# Shaping an antibody Fv against a Novosphingobium DUF1330 protein

The target is a DUF1330 domain-containing protein from Novosphingobium: MTDTPKGYVVAEVDVHDAEGFAAYRAAVPAVIAQFGGRYVVRGGAITGVEGGAPTGRIVIVEFPSKAQAEAFVNSAEYAPVAAIRQRTSSSRLFVVEGVEG

The starting Fv, numbered sequentially along each chain: VH: EVQLLESGGGLVQPGGSLRLSCAASGFTFSKFKFSWVRQAPGKGLEWVSTILPDGSLKYDAESVKGRFTISRDNSKNTLYLQMNSLRAEDTAVYYCAKQPVGSDDDDKDDREHPWGQGTLVTVSS VL: QSALTQPRSVSGSPGQSVTISCTGTRSLVGILNLASWYQQHPGKAPKVIIYDATKRASGVPDRFSGSKSGNTASLTISGLQAEDEADYYCSAYKFLKMLFGGGTKVTVL

The predicted pose of the binder on its target:
Amino acid sequence: MTDTPKGYVVAEVDVHDAEGFAAYRAAVPAVIAQFGGRYVVRGGAITGVEGGAPTGRIVIVEFPSKAQAEAFVNSAEYAPVAAIRQRTSSSRLFVVEGVEG
Amino acid sequence: EVQLLESGGGLVQPGGSLRLSCAASGFTFSKFKFSWVRQAPGKGLEWVSTILPDGSLKYDAESVKGRFTISRDNSKNTLYLQMNSLRAEDTAVYYCAKQPVGSDDDDKDDREHPWGQGTLVTVSS
Amino acid sequence: QSALTQPRSVSGSPGQSVTISCTGTRSLVGILNLASWYQQHPGKAPKVIIYDATKRASGVPDRFSGSKSGNTASLTISGLQAEDEADYYCSAYKFLKMLFGGGTKVTVL
Repeated sequence: MTDTPKGYVVAEVDVHDAEGFAAYRAAVPAVIAQFGGRYVVRGGAITGVEGGAPTGRIVIVEFPSKAQAEAFVNSAEYAPVAAIRQRTSSSRLFVVEGVEG
Repeated sequence: EVQLLESGGGLVQPGGSLRLSCAASGFTFSKFKFSWVRQAPGKGLEWVSTILPDGSLKYDAESVKGRFTISRDNSKNTLYLQMNSLRAEDTAVYYCAKQPVGSDDDDKDDREHPWGQGTLVTVSS
Repeated sequence: QSALTQPRSVSGSPGQSVTISCTGTRSLVGILNLASWYQQHPGKAPKVIIYDATKRASGVPDRFSGSKSGNTASLTISGLQAEDEADYYCSAYKFLKMLFGGGTKVTVL
């Protein structure tokens, strides 16, 4: 079946230790790529419209399916990298299924 | 000017030790991960070890695990490789290499990924 | 022991194009989207020419281009010149492991 909706990892990241967060930035792209992900937003400029804009960076990574995005976030490869993000930032991170395409 | 300069190579007997250094200049050292890569005479490139910007994670090639230790001192902009229990097969030119972290709006200068010129390590009786 | 497979050599005449492939195993699907290519002249240190599979490093001529498809990355040199004669290596990261291909010697006829 080739009509699987994409999966998205969405994160709002408020960095409080920029030097330590550099290690996360250096490590995570290779893990994302290993699971078939690609960045579609990586800390791009934000224009607030309504309800208050996020105070942190917005990151959105597209995967071939929600299951693949979930495999990434739960992977043994990501765990030590995620720990870097967790100790250097305050973040919200979740997986959402895209529309059928 | 972005530069890396290796030092500390030389002739050593089997079982001996050497410490390699890599001095960095012209960029923010603490933002980047670094690798040591070696090349035996007439051979291809072989990865040795990689360390993250803050040193929180590092990984060694199986051929050197337990014998070599990568480290860094961000206050001195310097990368190190401690090599113990050296063997003849460790004979090579050792390069330090600045590795890309990927482009985004915050890091437009991440387009230069220099390697140093290398330092020769010869392990021979 | 290369996890990435490159041809041992390729050749072309001045002005022609050559393409070097870099193929990983099935377990490496995706990581070649971040592949790098290095040029090494005899007696010199390697120099990065392509990173993130398709981006040219600073100062690298437009005749060098990178591409990717599945578990294969490719380097194309168009308008081949004598100075392009060198060894070329592909690489990619699997987590913190840096993988290298075995290298390809480019000969300009």

All structures and outcomes here are computed predictions, untested by experiment.

## Candidate 1: heavy-chain Leu52Trp

By the model's reckoning, the Leu52Trp variant is a far weaker binder than the starting design, our current lead. Leu52, in CDR-H2, rests against target Ala23 and Ala27, whereas the variant has no reliable placement. Alanines make a shallow helical surface, probably with little room for an indole ring.

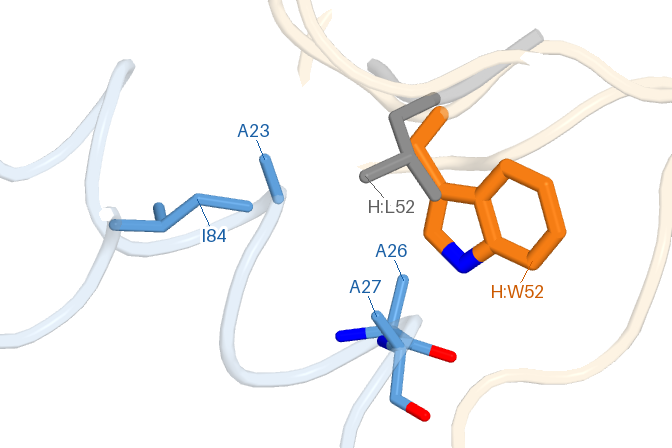
Heavy-chain Leu52Trp near target Ala23, Ala26, Ala27 and Ile84, with the old side chain gray, the new one orange and target residues blue. Each close-up shows one of several predicted models, with close polar atoms joined by dashes; the text follows the consensus of the predictions, so the two can differ.

## Candidate 2: heavy-chain Pro53Gly + Asp54Thr + Ser56Pro

Predicted binding falls steeply with these changes. In the current lead, Pro53 covers target Ala22, Ala23 and Ala26, Asp54 leans on Ala23, and Ser56 hydrogen-bonds to Arg87. The variant finds no dependable pose. Removing one proline and adding another may reshape CDR-H2, though no single change can be blamed.

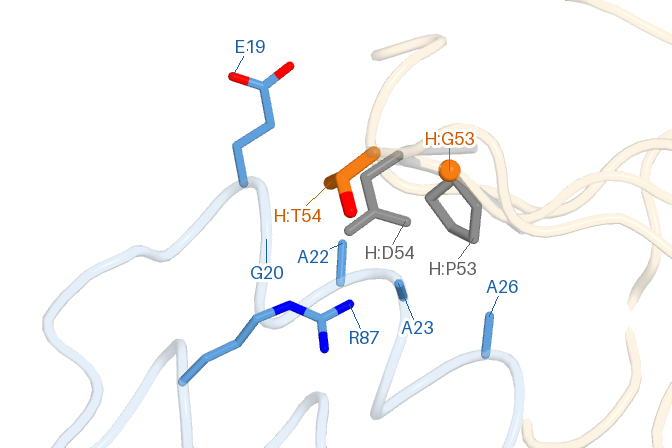
Heavy-chain Pro53Gly and Asp54Thr, laid onto the earlier pose, near target Ala22, Ala23, Ala26 and Arg87.

## Candidate 3: heavy-chain Leu52Trp + Asp104Gly + light-chain Val29Pro

Against the target, this trio makes for a much worse predicted binder. Besides Leu52's alanine contacts, little is directly at stake: Asp104 grazes target Arg42, and Val29 has no lasting contact. Docking is again uncertain, and the tryptophan alone could account for that.

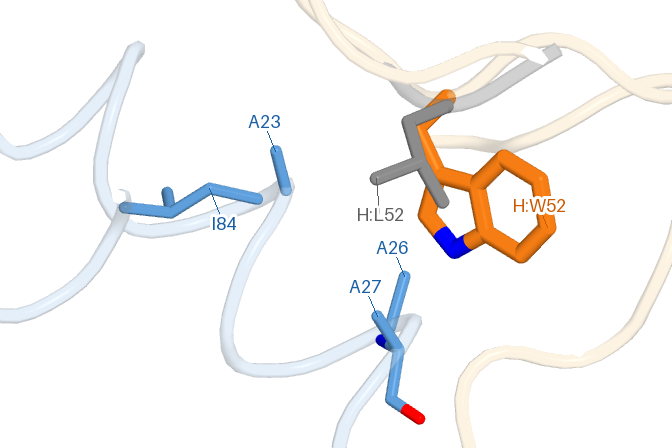
Heavy-chain Leu52Trp beside target Ala23, Ala26, Ala27 and Ile84.

## Candidate 4: heavy-chain Lys33Ala + Leu52Ile

Lys33Ala + Leu52Ile is expected to improve binding greatly, and becomes the current lead. In CDR-H1, Lys33 lies against target Ala26 and hydrogen-bonds to its backbone; alanine only brushes it. Ile52 keeps target Ala23 but releases Ala27, which light-chain Leu96 picks up, while light-chain Ile31 gains target Ala33.

Dropping a long, charged side chain may let both chains settle better onto this nonpolar surface, but the two changes share the credit.

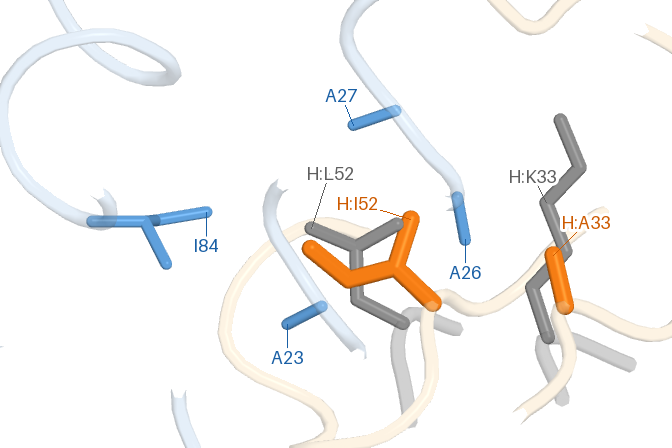
Heavy-chain Lys33Ala and Leu52Ile near target Ala23, Ala26, Ala27 and Ile84.

## Candidate 5: heavy-chain Pro53Leu + Val101Leu + light-chain Leu96Ile

The model rates this variant a far weaker binder than the current lead. Pro53 sits on three target alanines, Val101 skims Pro29 and Leu96 meets Ala27; afterwards, no pose is trustworthy. All three replacements are hydrophobic, which suggests that shape matters as well as nonpolar character.

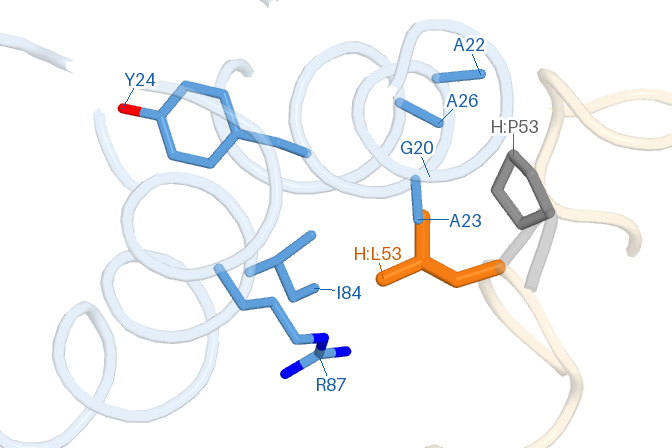
Heavy-chain Pro53Leu, laid onto the earlier pose, near target Ala22, Ala23, Tyr24 and Ala26.

## Candidate 6: heavy-chain Ser56Gln + Ser103Phe

With Ser56Gln + Ser103Phe, computed binding is sharply down. Both serines make only glancing contact, Ser56 with target Ile84 and Arg87, and Ser103 with Arg42. The variant cannot be placed with confidence, perhaps because a light contact need not mean room for a larger side chain.

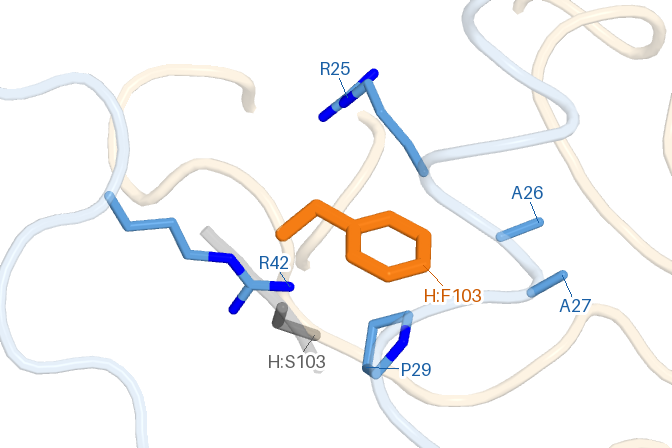
Heavy-chain Ser103Phe near target Arg25, Pro29 and Arg42.

## Candidate 7: heavy-chain Ser30Arg + Ser56Glu

This pair makes for a worse binder in the prediction. Ser30 only brushes target Ala22, while Arg30 forms a salt bridge with Glu19. Glu56, despite its complementary charge, merely grazes target Arg87. Light-chain Asn33 gains a hydrogen bond to the backbone of target Gly37, but light-chain Ile31 loses its packing against target Ala33 and Gln34. An exposed salt bridge may be too little compensation.

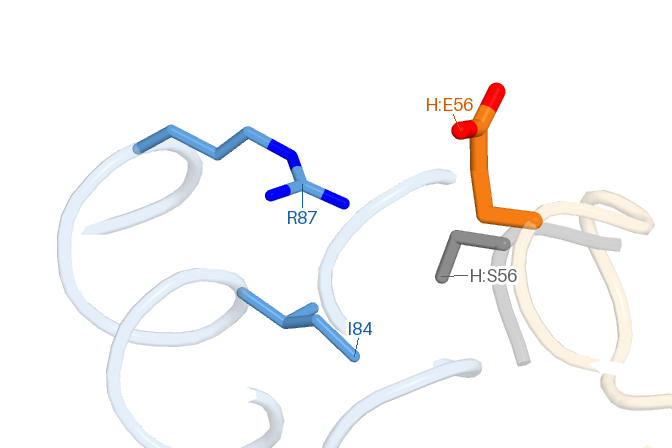
Heavy-chain Ser56Glu beside target Ile84 and Arg87.

## Candidate 8: light-chain Ile31Ser

Ile31Ser is expected to strengthen binding, and joins the current lead. In CDR-L1, Ile31 presses against target Ala33 and Gln34, with a main-chain hydrogen bond to Ala33; serine touches both only lightly. Light-chain Leu34 gains target Ala30, while light-chain Leu96 loses Ala27. These contacts do not clearly explain the gain, although a smaller residue may let the loop seat more comfortably.

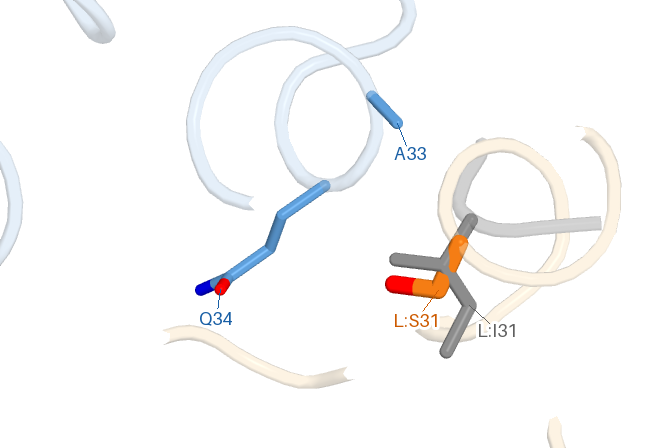
Light-chain Ile31Ser beside target Ala33 and Gln34.

## Candidate 9: heavy-chain Pro53Asp + light-chain Lys94Arg + Phe95Ser

By the model's estimate, this variant binds far more weakly than the current lead. The Fv adopts a different pose. Asp53 trades proline's alanine patch for a salt bridge with target Arg25. In CDR-L3, Arg94 leaves target Gln34 to hydrogen-bond with the backbone of Ala76, and Ser95 just reaches Pro80, giving up Val31, Val81 and a bond to Gln34. The new polar links seem a poor substitute for the original fit.

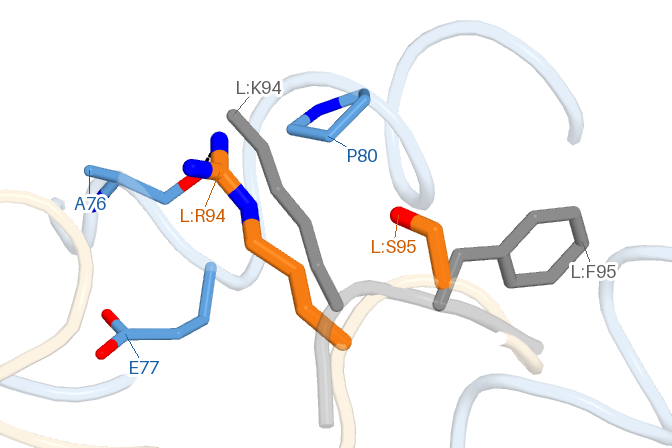
Light-chain Lys94Arg and Phe95Ser near target Ala76, Glu77 and Pro80, with the old binder laid onto the new pose.

## Candidate 10: light-chain Ser27Thr

Ser27Thr leaves predicted binding about flat, so the current lead stays. Neither residue makes steady contact with the target, and the extra methyl group presumably has nothing to meet.

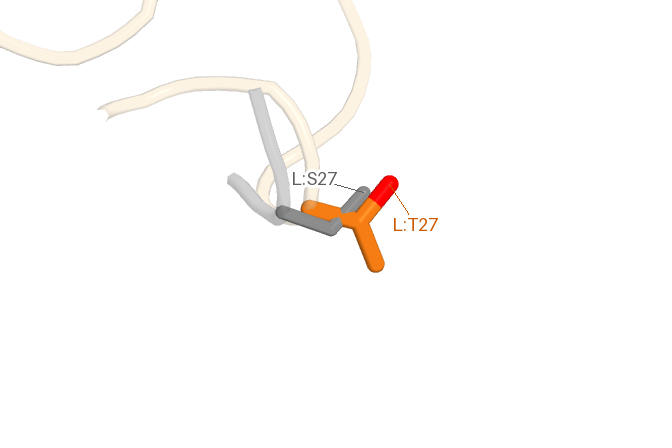
Light-chain Ser27Thr, with no target residue close enough to draw.

## Candidate 11: heavy-chain Gly102Leu + light-chain Ser27Pro

Against the target, these changes give a poorer modelled binder. Leu102, in CDR-H3, keeps glycine's backbone hydrogen bond to target Arg42 and adds packing against Tyr39; position 27 remains out of contact. On the light chain, Ser31 bonds to the backbone of target Ala33 and Leu96 regains Ala27, but Lys94 loses Gln34. The contacts leave the decline unexplained; either change could strain its loop.

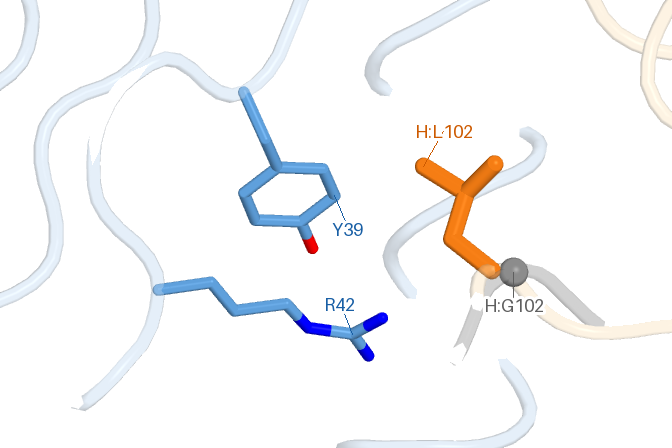
Heavy-chain Gly102Leu beside target Tyr39 and Arg42.

## Candidate 12: heavy-chain Ser30Pro + Gly55Ser + Val101Ile

This combination is expected to improve binding, and all three changes are carried forward. Val101 only skims target Ala26, whereas Ile101 packs against Pro29. Heavy-chain Pro30 brushes target Ala22 as serine does, and position 55 stays clear of the target. A salt bridge between heavy-chain Asp110 and target Arg25 disappears. Isoleucine's extra reach is a plausible cause of the gain, but stiffer loops could also contribute.

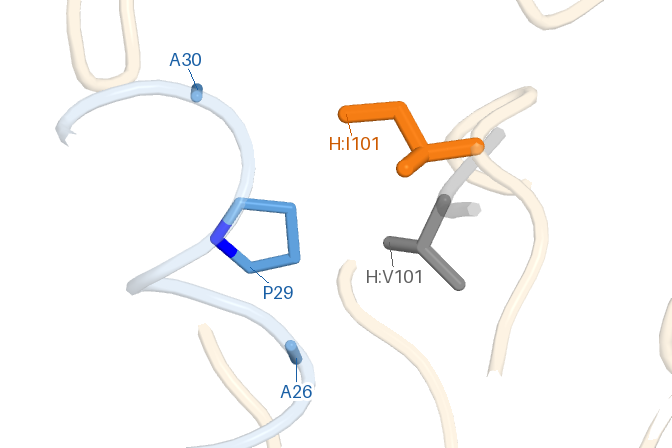
Heavy-chain Val101Ile near target Ala26, Pro29 and Ala30.

## Candidate 13: heavy-chain Pro53Leu + light-chain Leu34Arg + Tyr93Phe

The model reckons this variant a much weaker binder than the current lead, with no convincing pose. Pro53 is replaced again, Tyr93 has only a faint contact with target Ala30, and arginine puts a charge where Leu34 covers target Pro29, Ala30 and Ala33. Disturbing either nonpolar patch could be enough.

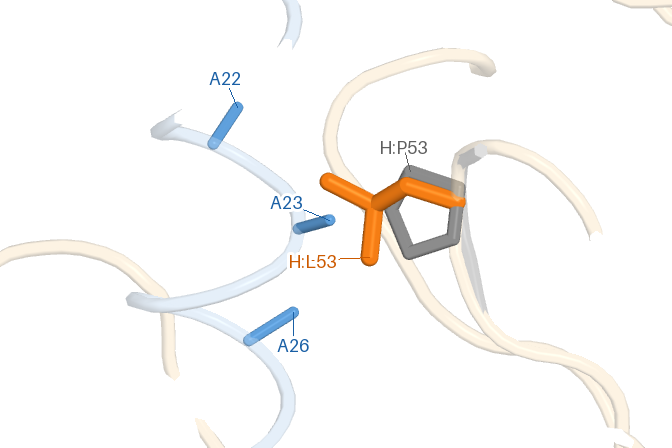
Heavy-chain Pro53Leu beside target Ala22, Ala23 and Ala26.

## Candidate 14: light-chain Gly30Arg + Ser31His

Predicted binding goes down with Gly30Arg + Ser31His. Arg30 turns glycine's faint contacts into packing against target Gln34, Phe35 and Gly36. His31 exchanges the main-chain bond to target Ala33 for packing and a hydrogen bond with Gln34.

Smaller gains appear at target Arg42 and Ala27, but heavy-chain Leu57, Ile101 and Asp104 lose target Pro80, Pro29 and Arg57, respectively. Bulk in CDR-L1 may tilt the heavy chain away.

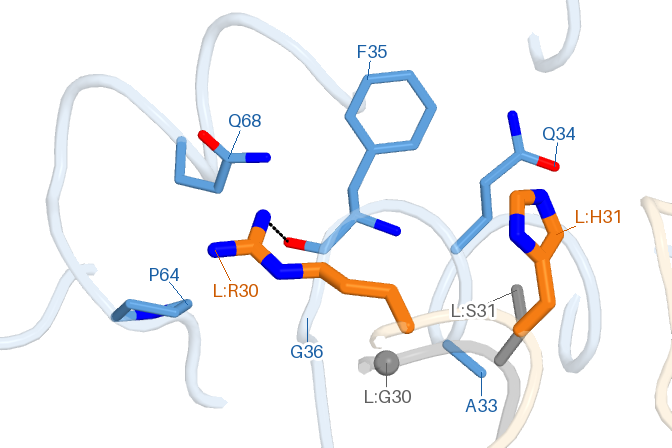
Light-chain Gly30Arg and Ser31His near target Ala33, Gln34, Phe35 and Gly36.

## Candidate 15: light-chain Gly30Asn + Phe95Lys

These two changes make for a worse predicted binder. Asn30 packs against target Gln34 and Gly36 and hydrogen-bonds to Gln34's backbone. Lys95 keeps target Glu77, but loses phenylalanine's Val31 and Val81 contacts and its backbone bond to Gln34. Heavy-chain Asp104 also loses target Arg57, and light-chain Leu34 loses Pro29. Crowding at position 30 or a charge beside the valines could be responsible.

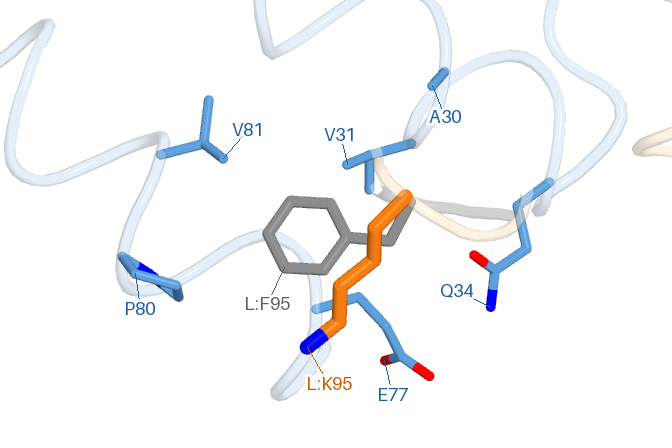
Light-chain Phe95Lys near target Val31, Gln34, Glu77 and Val81.

## Candidate 16: light-chain Phe95Ala

Phe95Ala is expected to leave binding roughly as is, and is not adopted. Alanine gives up packing against target Val31, Glu77 and Val81 but keeps the backbone hydrogen bond to Gln34. Heavy-chain Leu57 gains target Val81 and Ile84, and light-chain Tyr93 gains Ala30. The ring thus seems dispensable when its neighbors compensate, so its loss alone is unlikely to explain candidates 9 and 15.

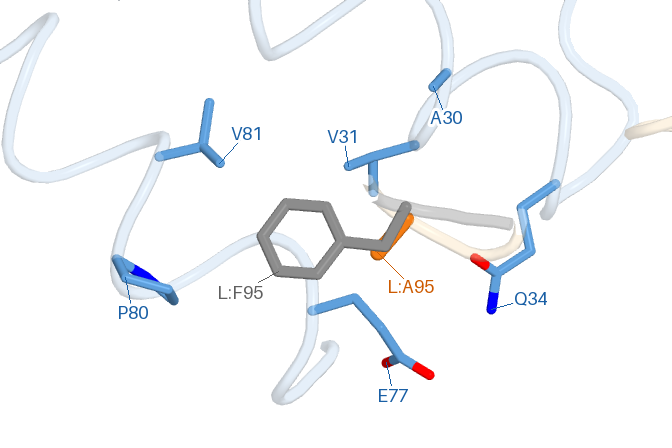
Light-chain Phe95Ala near target Val31, Gln34, Glu77 and Val81.

## The resulting design

The best design is candidate 12, which carries heavy-chain Ser30Pro + Lys33Ala + Leu52Ile + Gly55Ser + Val101Ile and light-chain Ile31Ser. It is predicted to bind far better than the start, with a confidently modelled interface.

Its sequence: VH: EVQLLESGGGLVQPGGSLRLSCAASGFTFPKFAFSWVRQAPGKGLEWVSTIIPDSSLKYDAESVKGRFTISRDNSKNTLYLQMNSLRAEDTAVYYCAKQPIGSDDDDKDDREHPWGQGTLVTVSS VL: QSALTQPRSVSGSPGQSVTISCTGTRSLVGSLNLASWYQQHPGKAPKVIIYDATKRASGVPDRFSGSKSGNTASLTISGLQAEDEADYYCSAYKFLKMLFGGGTKVTVL

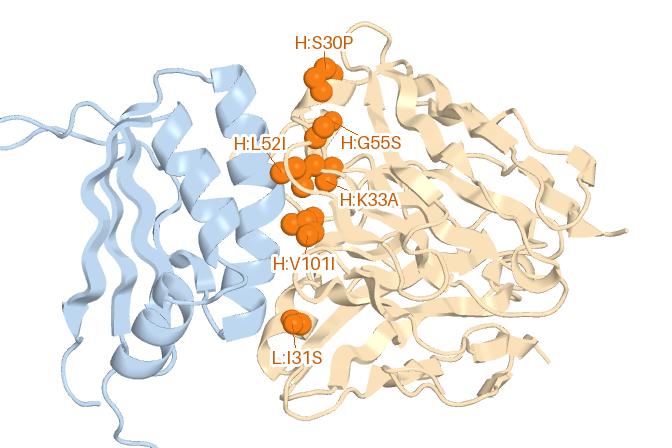
The final complex, with the target pale blue, the binder pale orange and side chains that differ from the start as orange spheres.

## What this target wants from a binder

The predictions favor compact nonpolar side chains along the target's alanine-rich helical surface. Heavy-chain Ile52 and Pro53 cover target Ala22, Ala23 and Ala26, while heavy-chain Ile101 and light-chain Leu34 cover Pro29, Ala30 and Ala33. Heavy-chain Leu57 meets target Pro80. Light-chain position 95 accepts phenylalanine or alanine, both keeping a backbone bond to target Gln34, against which light-chain Lys94 packs.

Around this core, the preferred design offers polar partners to the target's arginines: heavy-chain Asp54 and Ser56 for Arg87, Asp104 for Arg25 and Arg57, and Asp105 for Arg25.

The predictions also favor small residues at heavy-chain 33, 56, 102 and 103 and light-chain 30 and 31, though only light-chain 31 is tested alone. They argue against tryptophan at heavy-chain 52 and, on evidence from combined changes, against replacing heavy-chain Pro53, placing charges on the nonpolar patches, or gaining peripheral contacts at the expense of the existing fit.